Fitting an antibody to a charged surface of a DUF2325 protein

A surface rich in charged side chains and loops is awkward to bind: its polar groups need partners to replace the water they lose, and its exposed hydrophobic patches are small. The DUF2325 domain-containing protein from Lentilactobacillus offers such a site, with a lysine-rich loop beside a partly acidic helix. All structures and binding effects here are computed predictions, not measurements.

Target sequence: MTESHTNHSTNGRKNDGKTKLFKPTMDYDLSGKKVLMAGYGDHKAVAEQVVDAHNVDELCLYDEKTRGKGIQTNLNKAIKHADVVLVMLNSISHNTANQAISIAREQKKLVAATNVNSPLAIEQAISRALNHQPIYVPSHHVVE

Starting antibody Fv: VH: EVQLQESGPSLVKPSQTLSLTCSVTGDSVTSRILSWIRKFPGNKLEYMGYISYSGDTYYHPSLKSRISITRDTSKNQYYLQLNSVTTEDTATYYCASGYGRVWGAGTTVTVSS VL: DIVLTQSPATLSVTPGDSVSLSCRASQSIDSALHWYQQKSHESPRLLIKYASRRMSGIPSRFSGSGSGTDFTLSINSVETEDFGMYFCQQVDELPVTFGGGTKLEIK

Co-folded model of the target and the binder:
Amino acid sequence: MTESHTNHSTNGRKNDGKTKLFKPTMDYDLSGKKVLMAGYGDHKAVAEQVVDAHNVDELCLYDEKTRGKGIQTNLNKAIKHADVVLVMLNSISHNTANQAISIAREQKKLVAATNVNSPLAIEQAISRALNHQPIYVPSHHVVE
Amino acid sequence: EVQLQESGPSLVKPSQTLSLTCSVTGDSVTSRILSWIRKFPGNKLEYMGYISYSGDTYYHPSLKSRISITRDTSKNQYYLQLNSVTTEDTATYYCASGYGRVWGAGTTVTVSS
Amino acid sequence: DIVLTQSPATLSVTPGDSVSLSCRASQSIDSALHWYQQKSHESPRLLIKYASRRMSGIPSRFSGSGSGTDFTLSINSVETEDFGMYFCQQVDELPVTFGGGTKLEIK
Repeated sequence: MTESHTNHSTNGRKNDGKTKLFKPTMDYDLSGKKVLMAGYGDHKAVAEQVVDAHNVDELCLYDEKTRGKGIQTNLNKAIKHADVVLVMLNSISHNTANQAISIAREQKKLVAATNVNSPLAIEQAISRALNHQPIYVPSHHVVE
Repeated sequence: EVQLQESGPSLVKPSQTLSLTCSVTGDSVTSRILSWIRKFPGNKLEYMGYISYSGDTYYHPSLKSRISITRDTSKNQYYLQLNSVTTEDTATYYCASGYGRVWGAGTTVTVSS
Repeated sequence: DIVLTQSPATLSVTPGDSVSLSCRASQSIDSALHWYQQKSHESPRLLIKYASRRMSGIPSRFSGSGSGTDFTLSINSVETEDFGMYFCQQVDELPVTFGGGTKLEIK
């Protein structure tokens, strides 16, 4: 379930551009919501599929390539624009993740976080944020 | 609410390049997956490809050698370019959000000498 | 590519009748099937996504069911505005594909 829509498929050649699409497992709707994806590395296509399946109004990307100075200011501006902040814990530094969570909470934004880059984990993280549940549950420990 | 409107020529000669524009209002071209879909005479629909939120593209394998989808964020438009057209490319062309959540009005393109 | 076969090709009915339109996939697509309506001189309109999720603004007389390979769009008490083409679409894998359509016409 990695980057570039490449999935294993038994129909024809696997490198022919056939890609399994994410199928929502939950019935929530992101209409009217702006999502900021903090940290995306090679997993932006996965997150795009999940939020598109749930009707996101706008997906914004935070690129950690901006070094050191100004990180808090840049995050603050980006988070202010968003309704939900999705933190991809294995795709940004620990320091930046903690700042994003802290800023989002201070601004009273919904926060989603995951350390697993699968579509299901991303969907479940956003669900936790929408239902005001704890922001982090390891994917193999899904209680619901 | 997002609205989509196609524009471009209604007649293109064989071997030429078909170029269409989709004008997007009510939202940004960077906010959704944006697709091109065409309907042939006889009501057959074919998904042609998309440009994603980040600008990555996907093209149907049968069109990959001659299709290009691009965008211009300053004009809030995205584009279809289909090279080396034949009469078999005669169709109504639609821009669409996602894989068909919202459709443009469609534009009919005839490929004929 | 996943082939979708719609049946019947044409369905002639009187307003007030209840009808079912079939879409069959060449392989399991779980619930990744959408239904569209296209009236004469209009663009397609998404009615149902993911087999059974009716879009906002779509009348409750439209419903969808099925999973795996066999899917049904049901219209309870067809109204005159419902005549036109109906297409199914699979969104299980790229390239997404469409069925050949069912024409719903007045008897």

Numbering runs sequentially along each chain. Antibody residues are marked VH or VL, and unmarked residues belong to the target. Each step mutates the reference, the best design so far.

Step 1 puts arginine in place of VH Ile33, which packs against helical Asp52, and phenylalanine in place of VH Tyr99, which touches Leu21. Predicted affinity is about the same, and the reference stays. The arginine forms a salt bridge with Asp52, perhaps only repaying the cost of shedding water, while the phenylalanine still meets Leu21.

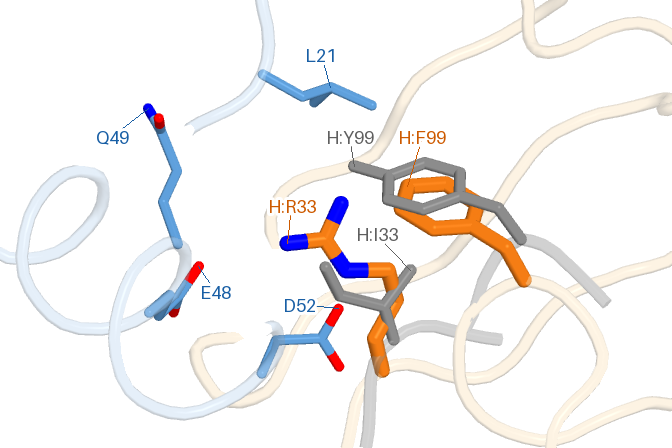
Arginine for VH Ile33 and phenylalanine for VH Tyr99 near Asp52 and Leu21, with old side chains gray, new ones orange and target residues blue. The close-ups each come from a single predicted structure, whose polar contacts are dashed; only those that persist from model to model count as bonds in the text.

Step 2 tries histidine in place of VH Tyr50, which has no lasting contact, and tyrosine in place of VL Asp92, which pairs with Lys20 and Lys23. The variant scores level with the reference and is not kept. The histidine remains idle; the tyrosine trades the salt bridges for packing on Lys20 and retains a backbone hydrogen bond to Leu21. Charge here seems replaceable.

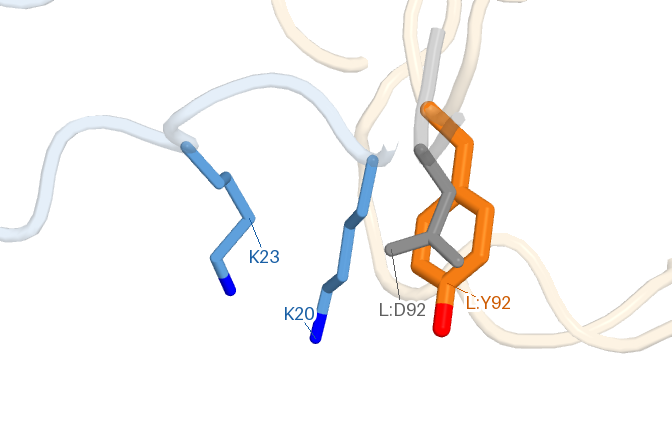
Tyrosine for VL Asp92, with Lys20 and Lys23.

Step 3 introduces phenylalanine in place of VH Tyr53, which rests on Glu48, Val51 and Leu59; tryptophan in place of VH Tyr58, which grazes Gly17; and phenylalanine in place of VL Ala32, which touches Lys23. The combination is expected to hurt. VH Trp58 hydrogen-bonds to Gly17 and VL Phe32 reaches Pro24, but VH Phe53 leaves Val51 and VL Arg53 releases the Met26 backbone. Added bulk may disturb neighboring contacts.

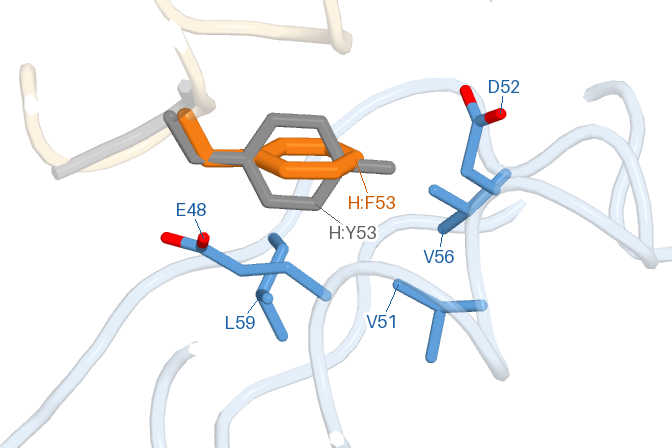
Phenylalanine for VH Tyr53, with Glu48, Val51 and Leu59.

Step 4 places tryptophan in place of VH Asp56, which just brushes Lys44, and leucine in place of VL Asp92, the partner of Lys20 and Lys23. This is a poorer predicted binder. The antibody shifts, and the tryptophan meets His8, Ser9 and Arg13. The leucine retains only the backbone bond to Leu21, so, unlike tyrosine, it may offer nothing for the lost salt bridges.

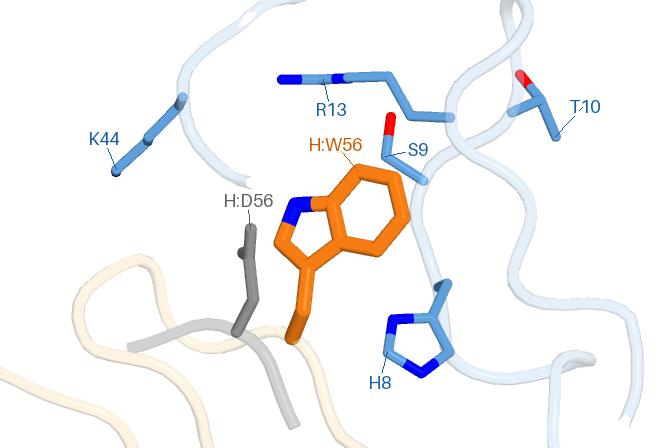
Tryptophan for VH Asp56, with His8, Ser9, Arg13 and Lys44.

Step 5 again uses phenylalanine in place of VH Tyr53, over Glu48, Val51 and Leu59, now with tryptophan in place of VL Ser31, which has no persistent contact. Predicted affinity increases, and the variant becomes the reference. The tryptophan packs against Lys23 and Pro24 and hydrogen-bonds to the Pro24 backbone, while VH Phe53 gains a backbone bond to Glu48. An indole suits lysine's hydrocarbon stem and proline's ring, a plausible benefit, though neither mutation is tested alone.

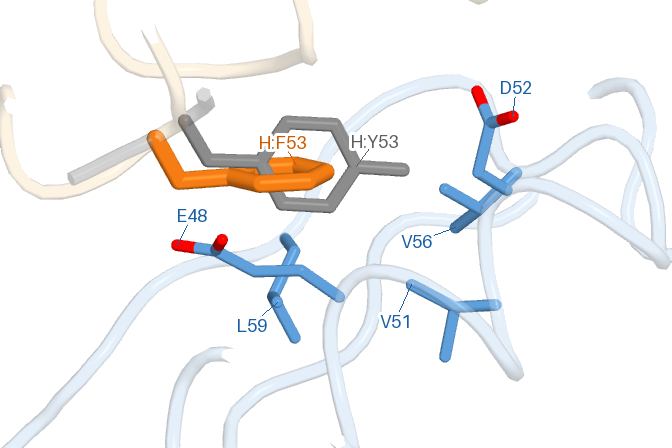
Phenylalanine for VH Tyr53, with Glu48, Val51, Asp52 and Leu59.

Step 6 puts proline in place of VL Asp92 and glutamine in place of VL Glu93, both salt-bridged to Lys20. The variant scores far below the reference, and no reliable binding position emerges. Both charges are gone, and proline lacks an amide hydrogen and restricts the backbone, which could upset the pairing with Leu21.

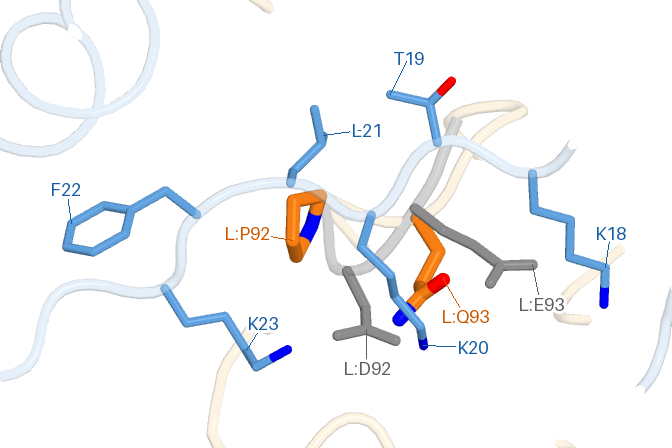
Proline for VL Asp92 and glutamine for VL Glu93, overlaid on the earlier pose near Lys20, Leu21 and Lys23.

Step 7 combines isoleucine in place of VH Tyr99, against Leu21; tryptophan in place of VL Tyr50, against Pro24 and Ala53; and lysine in place of VL Arg53, which bonds to Asp27 and the Tyr28 backbone. These are predicted to destabilize the complex. The tryptophan adds Lys23, but the isoleucine hardly reaches Leu21 and the lysine holds only Asp27. Those losses may outweigh the larger ring.

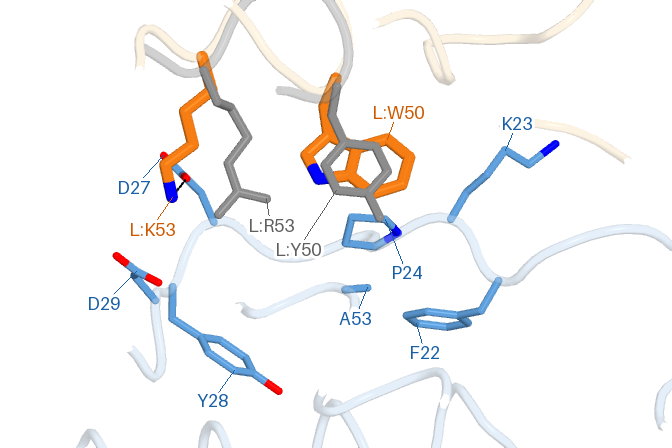
Tryptophan for VL Tyr50 and lysine for VL Arg53, with Lys23, Pro24, Asp27 and Tyr28.

Step 8 tries valine in place of VL Tyr50, on Pro24 and Ala53, and isoleucine in place of VL Leu94, which packs on Thr19 and Leu21 and bonds backbone to backbone with Thr19. Predicted affinity decreases sharply, and the modelled arrangement is too uncertain to read. Valine may be too short, or isoleucine's branching may hinder the backbone pairing.

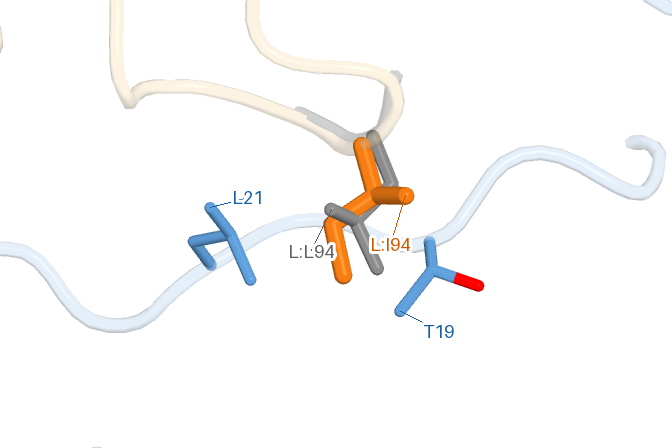
Isoleucine for VL Leu94, overlaid on the earlier pose beside Thr19 and Leu21.

Step 9 has glutamine in place of VL Tyr50, again on Pro24 and Ala53, and aspartate in place of VL Glu93, which lies along Lys20 and pairs with its charge. The result is a much poorer predicted binder. The antibody moves, the glutamine touches only Pro24, and the aspartate keeps the salt bridge without the packing. VL Trp31 loses its Pro24 hydrogen bond, suggesting that it depends on its aromatic neighbor.

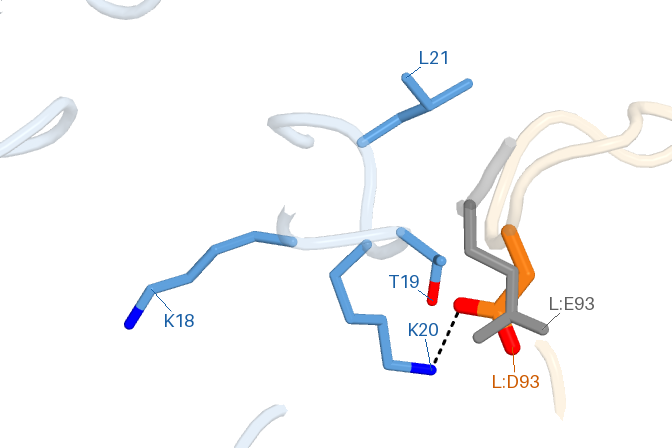
Aspartate for VL Glu93, with Lys18, Thr19 and Lys20.

Step 10 puts leucine in place of VH Phe53, against Glu48 and Leu59, and arginine in place of VL Tyr50, against Pro24 and Ala53. The pair is expected to hurt greatly. The leucine preserves the old contacts, and the arginine touches Pro24 and bonds to the Ala53 backbone. VL Trp31 again loses its hydrogen bond, so suspicion falls on removing the tyrosine.

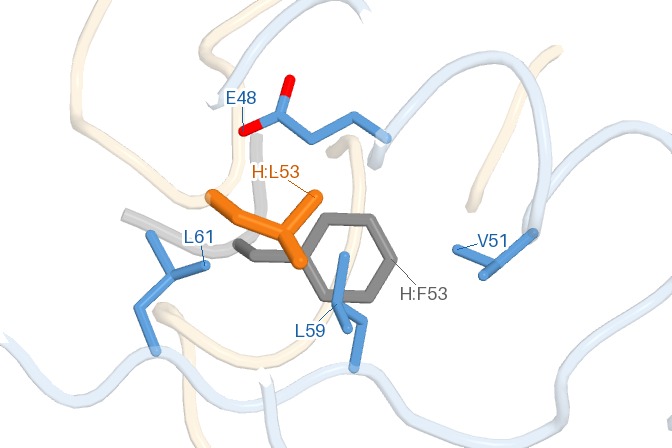
Leucine for VH Phe53, with Glu48, Val51 and Leu59.

Step 11 introduces glycine in place of VH Ser31, which touches Glu58 and bonds to the Leu59 backbone, and tyrosine in place of VH Arg101, which bonds to the Asn55 and Val56 backbones. The variant scores above the reference and replaces it. The glycine retains the Leu59 bond, while the tyrosine packs on Asp52 and Asn55 and bonds to the Asp52 and Ala53 backbones. The antibody resettles, and VL Lys49 pairs with Asp29. A better fit at the helix end may explain the gain.

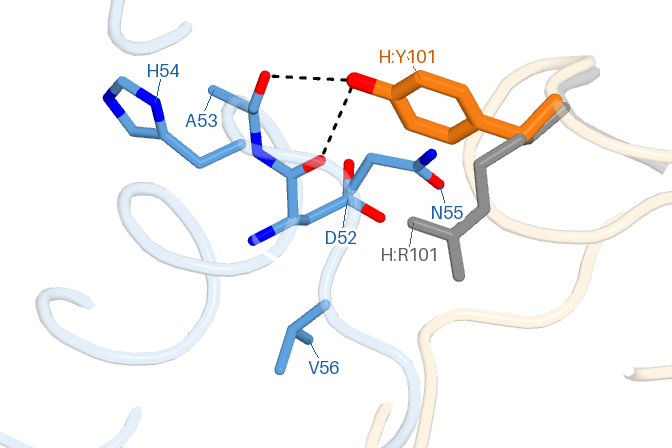
Tyrosine for VH Arg101, with Asp52, Ala53, Asn55 and Val56.

Step 12 returns tyrosine in place of VH Phe53, on Glu48 and Leu59, and puts valine in place of VL Glu93, the partner of Lys20. Predicted affinity decreases. The tyrosine keeps the same neighbors, and the valine touches Lys18 and Lys20 without a salt bridge. That loss may be responsible, though the pose also shifts and VH Tyr101 releases Ala53.

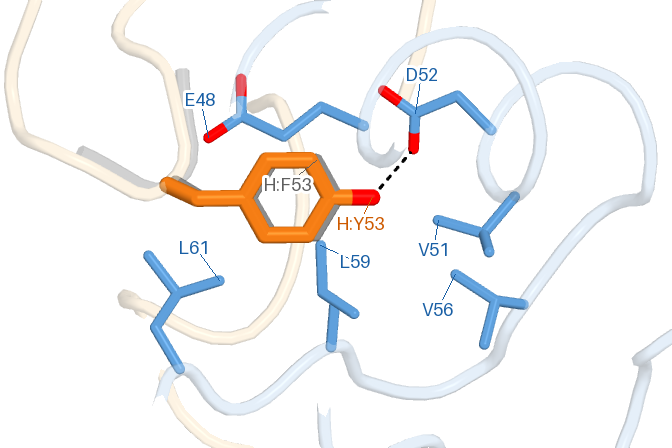
Tyrosine for VH Phe53, with Glu48, Val51 and Leu59.

Step 13 brings arginine in place of VH Ile33, on Asp52; glutamate in place of VH Phe53, on Glu48 and Leu59; and asparagine in place of VH Gly98, which grazes Asp52. Together they are predicted to stabilize the complex, giving a new reference. The arginine pairs with Asp52, and the asparagine takes over from VH Tyr101 in packing on Asp52 and bonding to its backbone. VH Asp27 also pairs with Lys34. The glutamate keeps the packing but lies near acidic Glu48 and Asp52, a repulsion the arginine may offset.

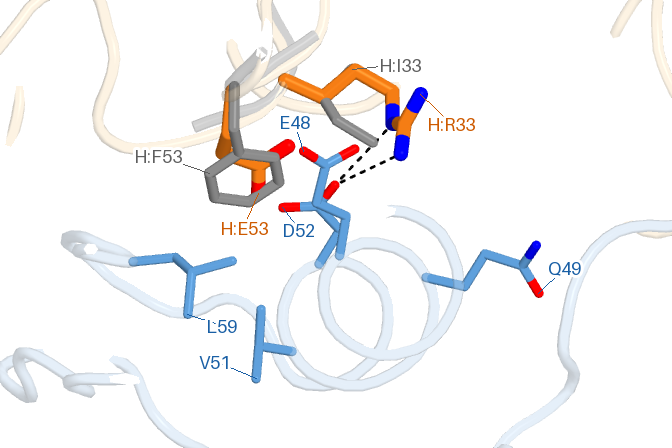
Glutamate for VH Phe53 and arginine for VH Ile33 near Glu48, Asp52 and Leu59, with the old antibody overlaid on the new pose.

Step 14 restores serine in place of VH Gly31, bonded to the Leu59 backbone, and glycine in place of VH Asn98, which holds Asp52. The variant scores below the reference. The serine regains Glu58, but the glycine leaves Asp52, and salt bridges from VH Asp27 to Lys34 and VH Lys64 to Asp16 disappear. VH Gly31, VH Asn98 or both therefore appear to contribute.

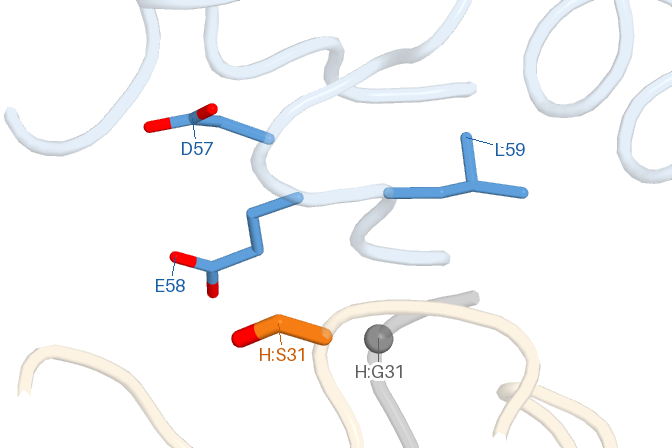
Serine for VH Gly31, with Asp57, Glu58 and Leu59.

The best design is that of step 13, a far better predicted binder than the start, with a confidently modelled interface. It carries forward VH Gly31, Arg33, Glu53, Asn98 and Tyr101, together with VL Trp31.

Final Fv: VH: EVQLQESGPSLVKPSQTLSLTCSVTGDSVTGRRLSWIRKFPGNKLEYMGYISESGDTYYHPSLKSRISITRDTSKNQYYLQLNSVTTEDTATYYCASNYGYVWGAGTTVTVSS VL: DIVLTQSPATLSVTPGDSVSLSCRASQSIDWALHWYQQKSHESPRLLIKYASRRMSGIPSRFSGSGSGTDFTLSINSVETEDFGMYFCQQVDELPVTFGGGTKLEIK

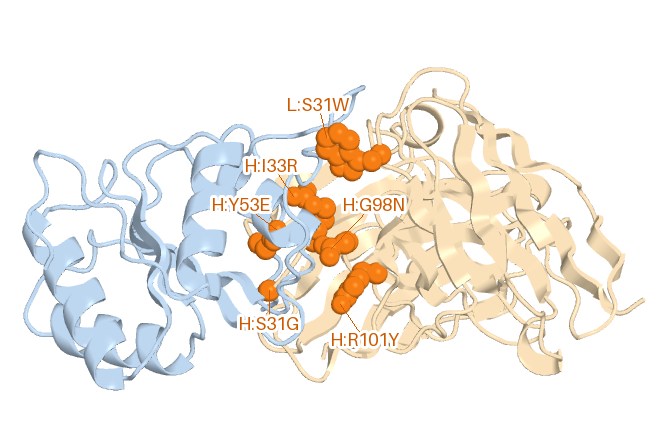
The final complex, with the target pale blue, the antibody pale orange and side chains that differ from the start as orange spheres.

Along the target's lysine-rich loop, the predictions favor backbone pairing through VL Asp92 and VL Leu94, a long acidic side chain at VL 93 for Lys20, and aromatic cover: VH Tyr99 on Leu21, and VL Trp31 and VL Tyr50 on Pro24. At the helix, they favor VH Arg33 and VH Asn98 around Asp52, with VH Tyr101 on neighboring Asn55 and VH Gly31 against the Leu59 backbone. VH 53 packs on Glu48 and Leu59 with varied side chains and need not be aromatic.

The predictions argue against proline at VL 92, against shortening or neutralizing VL Glu93, and most consistently against nonaromatic residues at VL 50. Because the mutations come in groups, each of these preferences remains an inference.